# Side chains at a minibinder's interface with TonB

A leucine on a short helix, flanked by charged residues, lay at the centre of this site on the target, protein TonB. A 63-residue minibinder faced it with its second and third helices. All structures and binding outcomes here were predicted by a computer model, and none was measured.

Target sequence: MKSQHLKTLACLSLFGTWPAMAQNTSPFGEAIKDYGGATLLTPRWLSVADYPRKALEGEISGRVVVAFDINAKGRVENCEVKSSSGHKALDVVPCRSLERKARFASPTDDAGTPQTTGGVVSVDFWIPE

Starting binder: MREEYYREFLELVERGRRLPNRRAREKFREYFEIFRRWYRRGRRGRAYEFMEEFYEDVKEELA

Computed backbone of the complex, before any changes:
Amino acid sequence: MKSQHLKTLACLSLFGTWPAMAQNTSPFGEAIKDYGGATLLTPRWLSVADYPRKALEGEISGRVVVAFDINAKGRVENCEVKSSSGHKALDVVPCRSLERKARFASPTDDAGTPQTTGGVVSVDFWIPE
Amino acid sequence: MREEYYREFLELVERGRRLPNRRAREKFREYFEIFRRWYRRGRRGRAYEFMEEFYEDVKEELA
Repeated sequence: MKSQHLKTLACLSLFGTWPAMAQNTSPFGEAIKDYGGATLLTPRWLSVADYPRKALEGEISGRVVVAFDINAKGRVENCEVKSSSGHKALDVVPCRSLERKARFASPTDDAGTPQTTGGVVSVDFWIPE
Repeated sequence: MREEYYREFLELVERGRRLPNRRAREKFREYFEIFRRWYRRGRRGRAYEFMEEFYEDVKEELA
């Protein structure tokens, strides 16, 4: 059996548990991804560098849920935390990263005109064993 | 168990230290101590995977 750098995190585990073949590549999980019909163009809007260094160092984990508008240009606006992780250092990250890094193709109407929509995402900050 | 990451981890550390952009090197150094601590405590897969993703992030951001 090939042991090909078991690099991939098994983010599909119920409540954060891993399968025996560790998929250990990302400190984030996303249980909720609702982009209101928009298509995410920047799948890496959240990365290891966005995990706050002191939170990562202290192995602080948690789940943040945010809601936001996606304007007709495909940019995030008016992002707000809907469910706190209990840690402010984690809570500020998803909105900041979405506003800075996320780009969408906004949905279009029948005439092909881009429309504003809304999105909701959860981010699970977690550190595998 | 984690021996298969030893050489890849060391290579990635050196690759990060040779990043051409100064801000990329400084950011890599800030997180490097966390990854090194994980490595030394036997969490070598975690250290390698986080550092690989981090390297790709800073390389892409500054390329």

Binder Tyr31, Ile34, Trp38 and Phe50 initially surrounded that leucine, TonB Leu56. Each candidate was made from, and compared with, the parent sequence, meaning the best design up to that point. All changes were in the binder.

## The pocket around TonB Leu56 and its rim

I34L+E49A+F50Q was predicted to bind worse, and no reliable complex emerged. Binder Ile34 and Phe50 had both rested on TonB Leu56, while binder Glu49 had no lasting partner. Polar glutamine may have suited that nonpolar surface poorly.

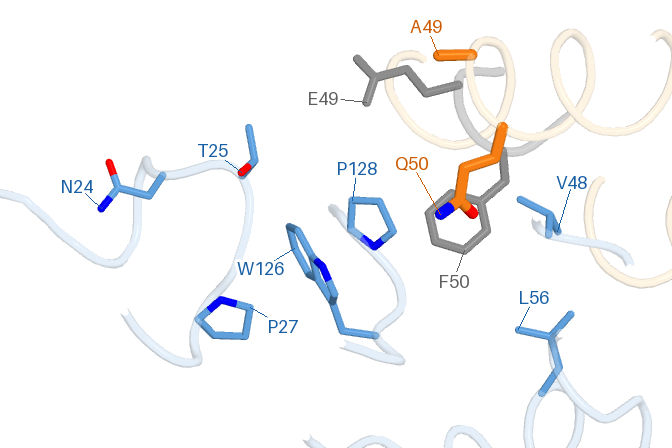
F50Q and E49A near TonB Pro27, Leu56 and Pro128, with old side chains gray, new ones orange and target residues blue. Here and below, any dashes link polar atoms that lie close in one sampled model; a bond that most other predictions lack is treated as absent in the text.

For R46H+F50V+E60W, the predicted effect was negative and the binder's placement uncertain. Binder Arg46 had formed a salt bridge with TonB Glu59 and a hydrogen bond to the backbone of TonB Pro128, which a shorter, mostly neutral histidine would struggle to reproduce. Valine also offered less packing surface than phenylalanine. Binder Glu60 had only grazed TonB Arg44.

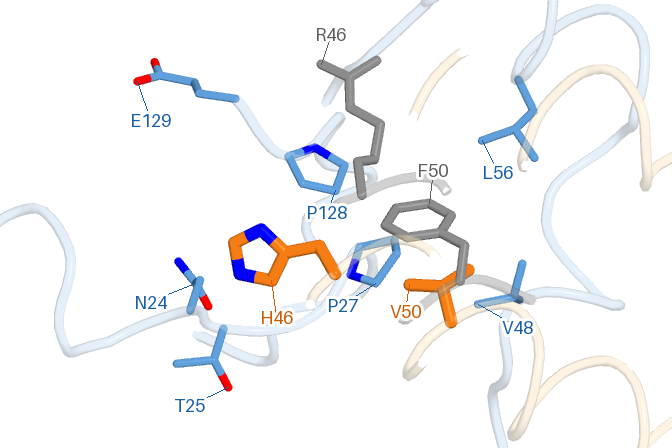
R46H and F50V beside TonB Leu56, Pro128 and Glu129.

I34F+G45E+D57S had a negative predicted effect, with no settled binding mode. Binder Asp57, on helix 3, had paired with TonB Arg44 and hydrogen-bonded to TonB Ser47 and the Val48 backbone. Serine removed the charge, but phenylalanine crowding TonB Leu56 was also a plausible cause.

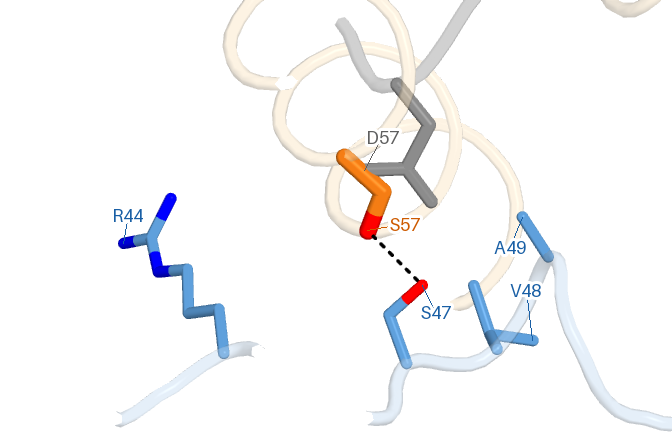
D57S with TonB Arg44, Ser47 and Val48.

The candidate E30F+Y31H+D57E was predicted to bind worse and could not be placed reliably. Binder Tyr31 had hydrogen-bonded to the backbone of TonB Tyr51 and Arg53. Histidine may have lacked the reach, though its effect could not be separated from the other changes.

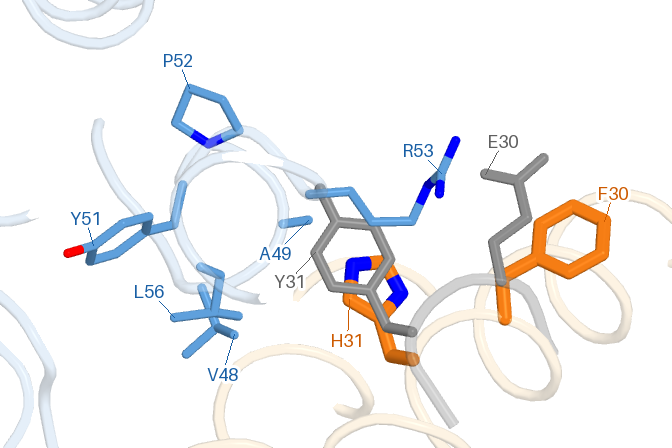
Y31H and E30F laid onto the earlier design's pose, near TonB Tyr51, Arg53 and Leu56.

With R43Q+F50G, the predicted effect was negative, and the docking was uncertain. Glutamine removed the charge that had linked the binder's loop to TonB Glu59. Glycine deleted the ring lying against TonB Pro27, Leu56 and Pro128, and may also have loosened helix 3.

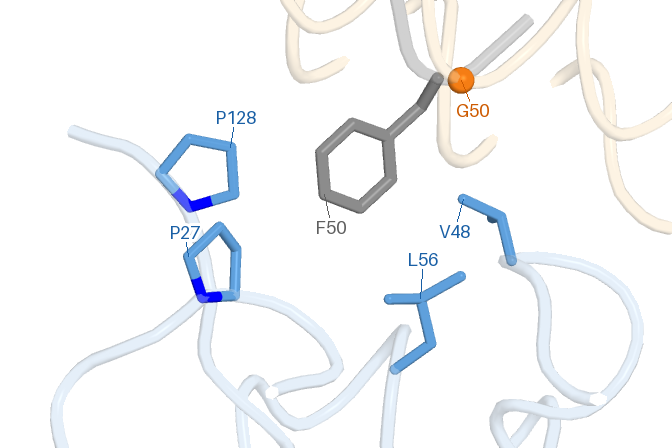
F50G among TonB Pro27, Val48, Leu56 and Pro128.

## From TonB Val48 to Pro128

G45R+D57T was predicted to bind far better and became the parent sequence. Binder position 45 had no stable contact before or after. Binder Thr57 gave up aspartate's salt bridge and hydrogen bonds and simply leaned on TonB Val48. A small neutral residue may have been easier to bury there than a carboxylate, and arginine favors helices more than glycine does, but neither change was tested alone.

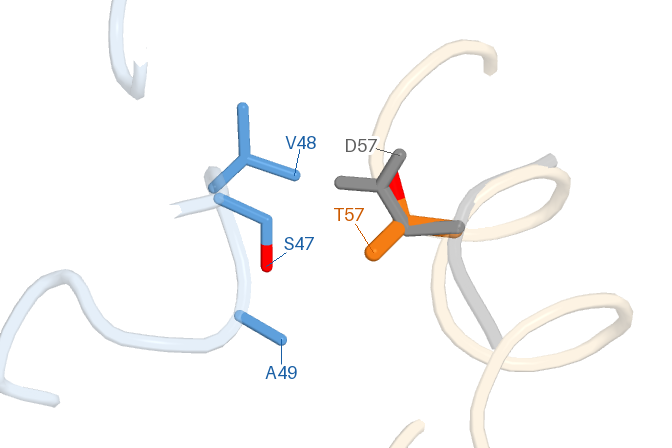
D57T near TonB Ser47, Val48 and Ala49, with the old binder laid onto the new pose.

The predicted effect of E53D+T57I+E61K was strongly negative, leaving no dependable complex. Binder Glu53 and Thr57 had both touched TonB Val48, and binder Glu61 had hydrogen-bonded to TonB Ser47. Isoleucine's bulk, aspartate's weak helix preference or the charge reversal could each have contributed.

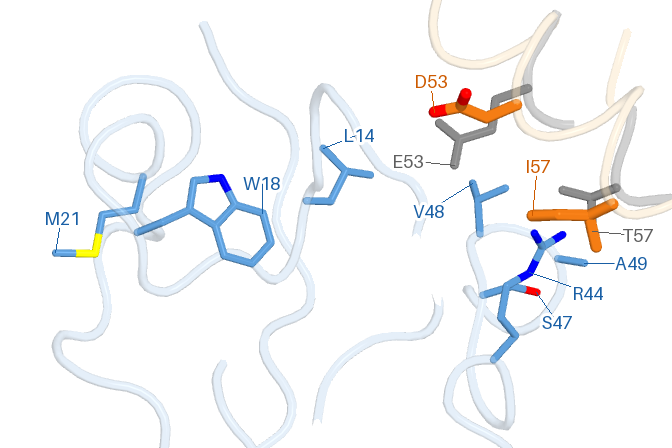
E53D and T57I near TonB Arg44, Ser47 and Val48.

R46G+F50A was predicted to bind far worse, with no clear placement. It stripped away both the arginine paired with TonB Glu59 and the ring covering TonB Val48, Leu56 and Pro128, probably leaving the start of helix 3 little to grip with.

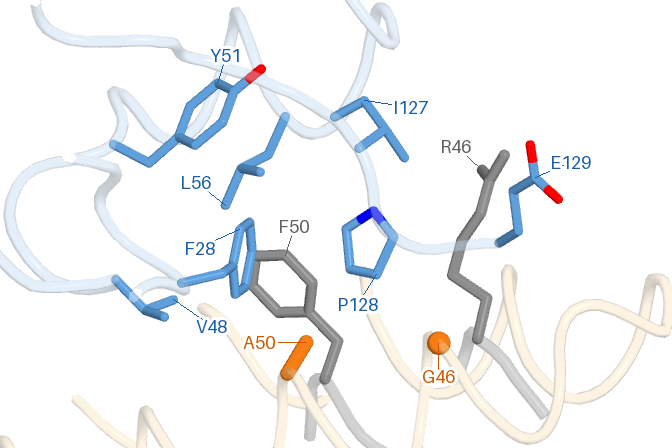
F50A and R46G with TonB Val48, Leu56, Ile127 and Pro128.

I34V+T57A had a positive predicted effect and was carried forward. Binder Val34 kept the packing against TonB Leu56 and Glu57 but lost that against TonB Arg53, while binder Ala57 only brushed TonB Ser47 to Ala49. Elsewhere, binder Lys27 gained a hydrogen bond to the backbone of TonB Ala49, binder Tyr31 reached TonB Pro52, and binder Phe50 reached TonB Tyr51. The smaller side chains may have let their neighbours settle closer.

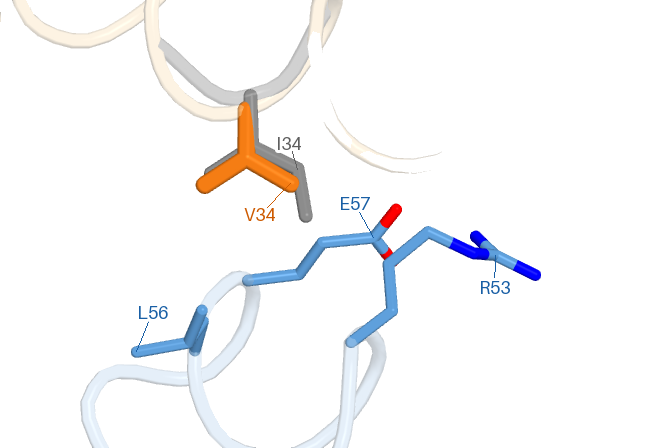
I34V beside TonB Arg53, Leu56 and Glu57, with the old binder laid onto the new pose.

For R46Y+E53Y, the predicted effect was strongly negative and the binding mode unresolved. Tyrosine could not replace the salt bridge from binder Arg46 to TonB Glu59, and a ring at binder position 53 may have crowded TonB Val48.

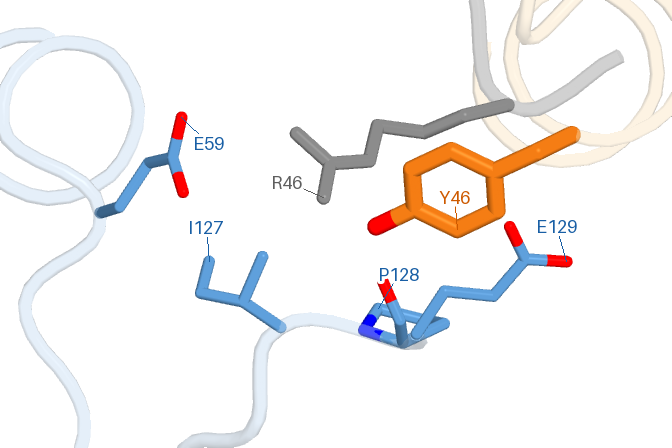
R46Y near TonB Glu59, Ile127, Pro128 and Glu129.

## The TonB backbone from Ala49 to Arg53

K27Q+E60V was predicted to bind worse. Binder Gln27 lost lysine's hydrogen bond to the backbone of TonB Ala49, and binder Val60 lost the salt bridge that glutamate had by then formed with TonB Arg44. Binder Phe50 also traded TonB Tyr51 for Pro19 and Ile127, suggesting that these outer polar contacts helped position the core.

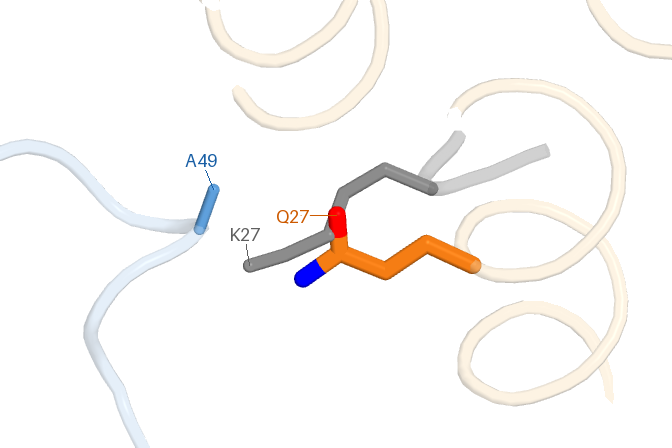
K27Q beside TonB Ala49.

The predicted effect of E30R+F50M was roughly neutral, and the parent sequence stayed. Binder Arg30 lost glutamate's salt bridge to TonB Arg53, binder Met50 only skimmed the nonpolar patch, and binder Glu61 lost its bond to TonB Ser47. The contacts did not explain why these losses cost so little.

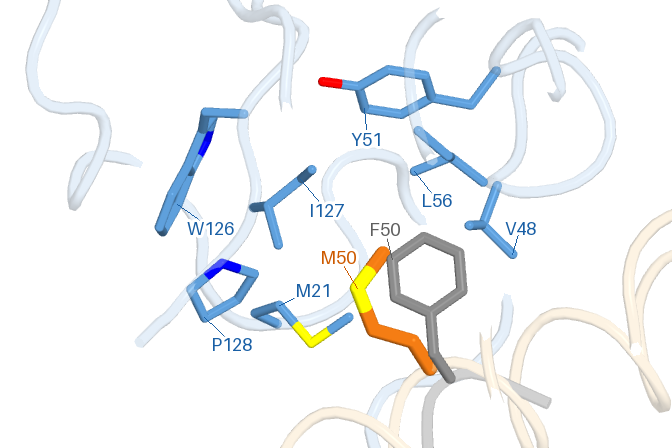
F50M among TonB Val48, Tyr51, Leu56 and Pro128.

Y31I+F50M was predicted to bind far worse and gave no trustworthy complex. Since methionine had been tolerated in the previous candidate, suspicion fell on binder Ile31. It had neither a hydroxyl for the TonB backbone nor a flat ring to lay against TonB Pro52, Arg53 and Leu56.

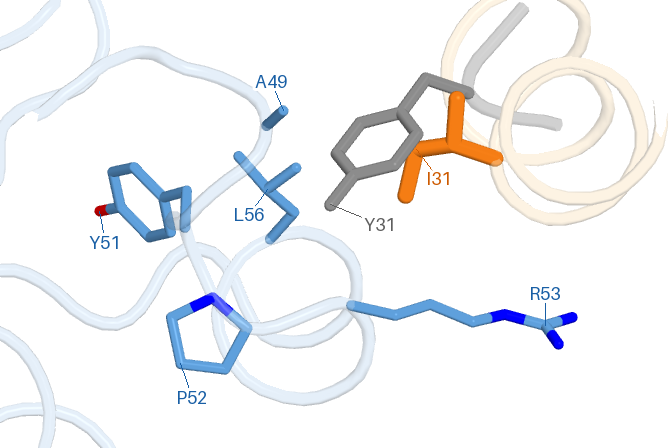
Y31I with TonB Tyr51, Pro52, Arg53 and Leu56.

E30S+Y31Q had a strongly negative predicted effect. Binder Ser30 made a backbone hydrogen bond with TonB Arg53 in place of the salt bridge. Binder Gln31 still bonded to the backbone of TonB Tyr51 but no longer covered TonB Pro52 or Leu56, and binder Phe50 lost its contact with TonB Tyr51. Hydrogen bonding apparently could not stand in for the whole tyrosine.

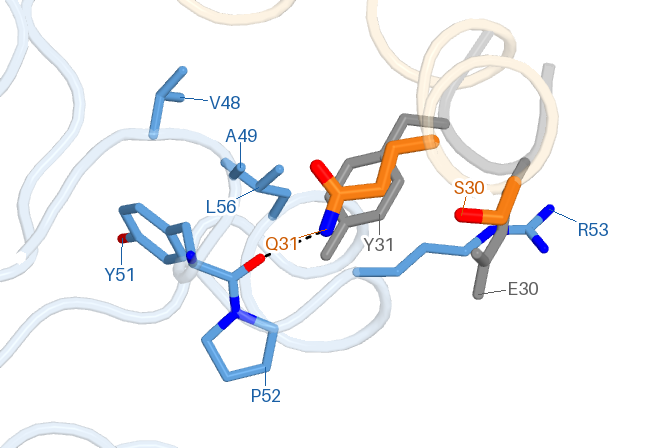
Y31Q and E30S near TonB Tyr51, Pro52, Arg53 and Leu56.

## The binder's loop and flanking helices

With K27E+R43K+E52D, the binder was predicted to bind worse. Binder Glu27 could not donate lysine's hydrogen bond to the backbone of TonB Ala49, a plausible cause. Binder Lys43 lost the salt bridge that arginine had made with TonB Glu129 in this parent sequence, and binder position 52 stayed out of contact. A salt bridge gained between binder Arg41 and TonB Glu59 did not make up the difference.

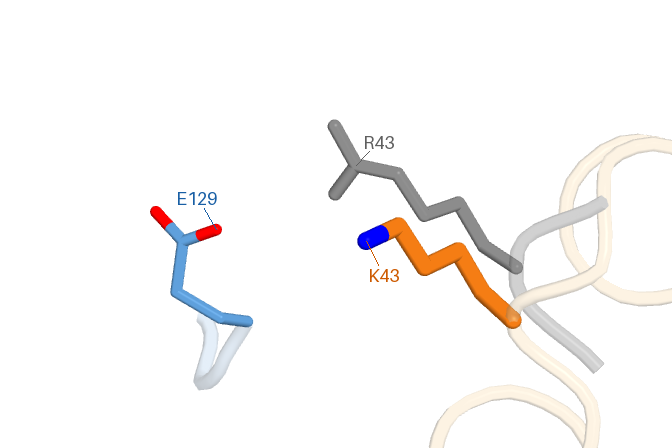
R43K beside TonB Glu129.

The predicted effect of V34Y+E60S was strongly negative, and the binder found no definite position. Tyrosine was probably too large for valine's place against TonB Leu56 and Glu57, while serine removed the charge facing TonB Arg44.

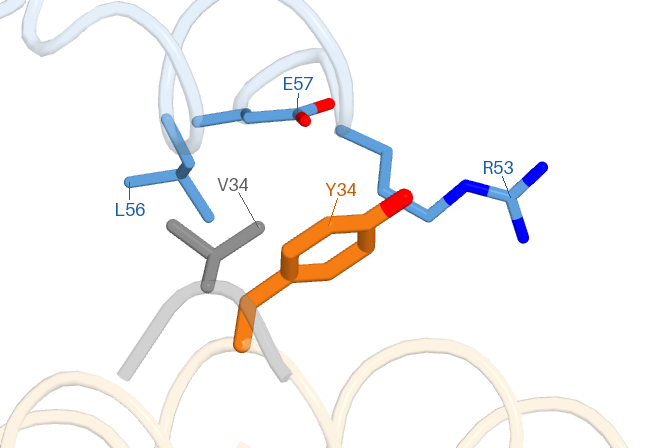
V34Y with TonB Arg53, Leu56 and Glu57.

Y48Q+E60P was predicted to bind far worse. Binder position 48 had no consistent partner in either form, but binder Pro60 lost the salt bridge to TonB Arg44 and may have distorted helix 3. The binder shifted, giving up packing against TonB Tyr51 and Pro52 and the hydrogen bond to TonB Ser47.

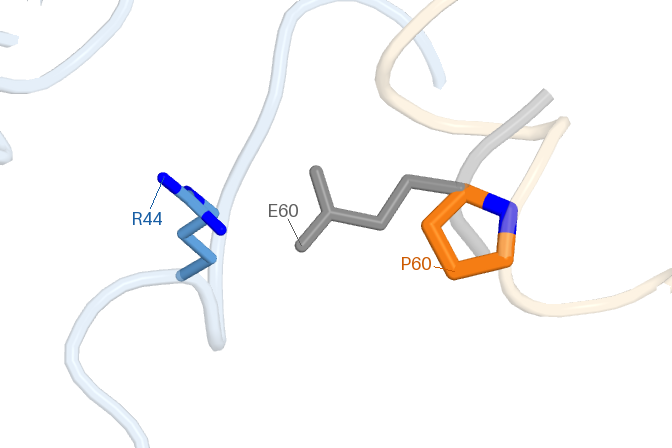
E60P beside TonB Arg44.

E33P+R43K+E53A was predicted to bind better and became the parent sequence. Binder position 33 stayed off the interface, and binder Lys43 again lost the salt bridge to TonB Glu129. Binder Ala53 only grazed TonB Leu14 and Val48, whereas glutamate had pressed against that valine. Removing a charge beside a nonpolar patch may have helped, but no new contact clearly accounted for the gain.

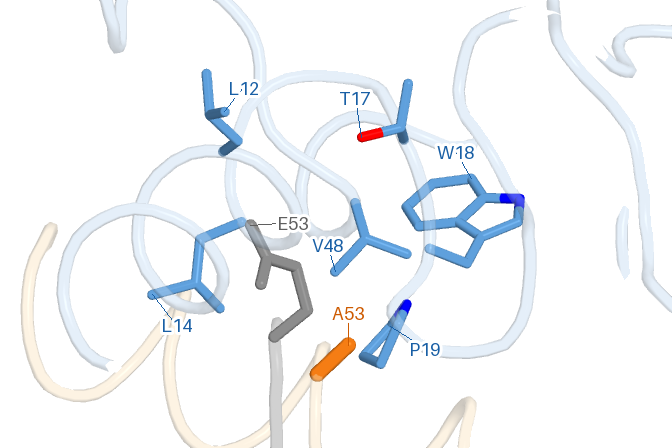
E53A near TonB Leu14, Trp18 and Val48.

For K27D+E30Q, the predicted effect was strongly negative. Binder Asp27 lost contact with TonB Ala49, binder Gln30 lost the salt bridge to TonB Arg53, and binder Phe50 came away from TonB Tyr51. That salt bridge had been dispensable in E30R+F50M, so the missing lysine seemed the likelier cause.

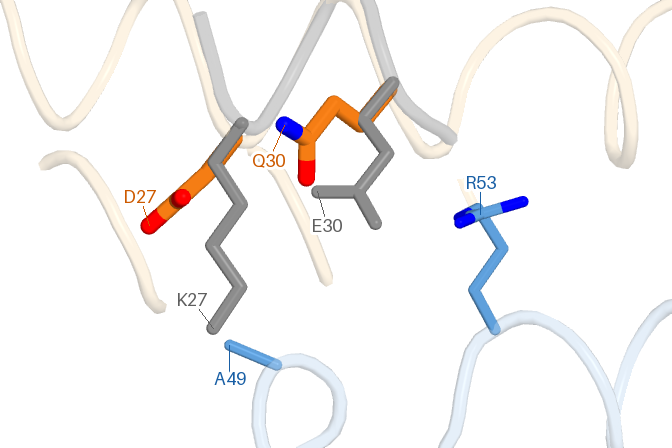
E30Q and K27D with TonB Ala49 and Arg53.

## The interface as a whole

The best design carried E33P+I34V+R43K+G45R+E53A+D57A relative to the start. It was predicted to bind far better than the starting binder, with a confidently modelled interface.

Final binder: MREEYYREFLELVERGRRLPNRRAREKFREYFPVFRRWYRRGKRRRAYEFMEAFYEAVKEELA

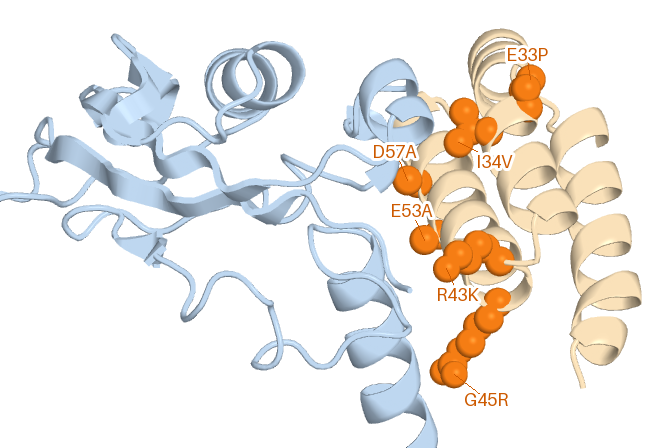
The final complex, with TonB pale blue, the binder pale orange and side chains that differ from the start as orange spheres.

The predictions favored a nonpolar core around TonB Leu56 and Val48. In the binder, that meant tyrosine at 31 for both its ring and its hydroxyl, compact valine at 34, and a large hydrophobic residue at 50, where phenylalanine was kept and methionine was tolerated once. Binder Trp38 and Phe54 completed the core but were never varied. Alanine at binder positions 53 and 57, facing TonB Val48, accompanied predicted gains.

Around this core, the predictions favored long charged side chains: binder Lys27 for the backbone of TonB Ala49, binder Arg46 for TonB Glu59, and binder Glu60 for TonB Arg44. Salt bridges from binder positions 30 and 43 appeared less important. Because changes always came in groups, these preferences remained inferences. On that evidence, the choices to avoid in the binder were acids at 27, replacements for Tyr31 or Arg46, bulky residues at 34 or 57, small or polar residues at 50, and proline at 60.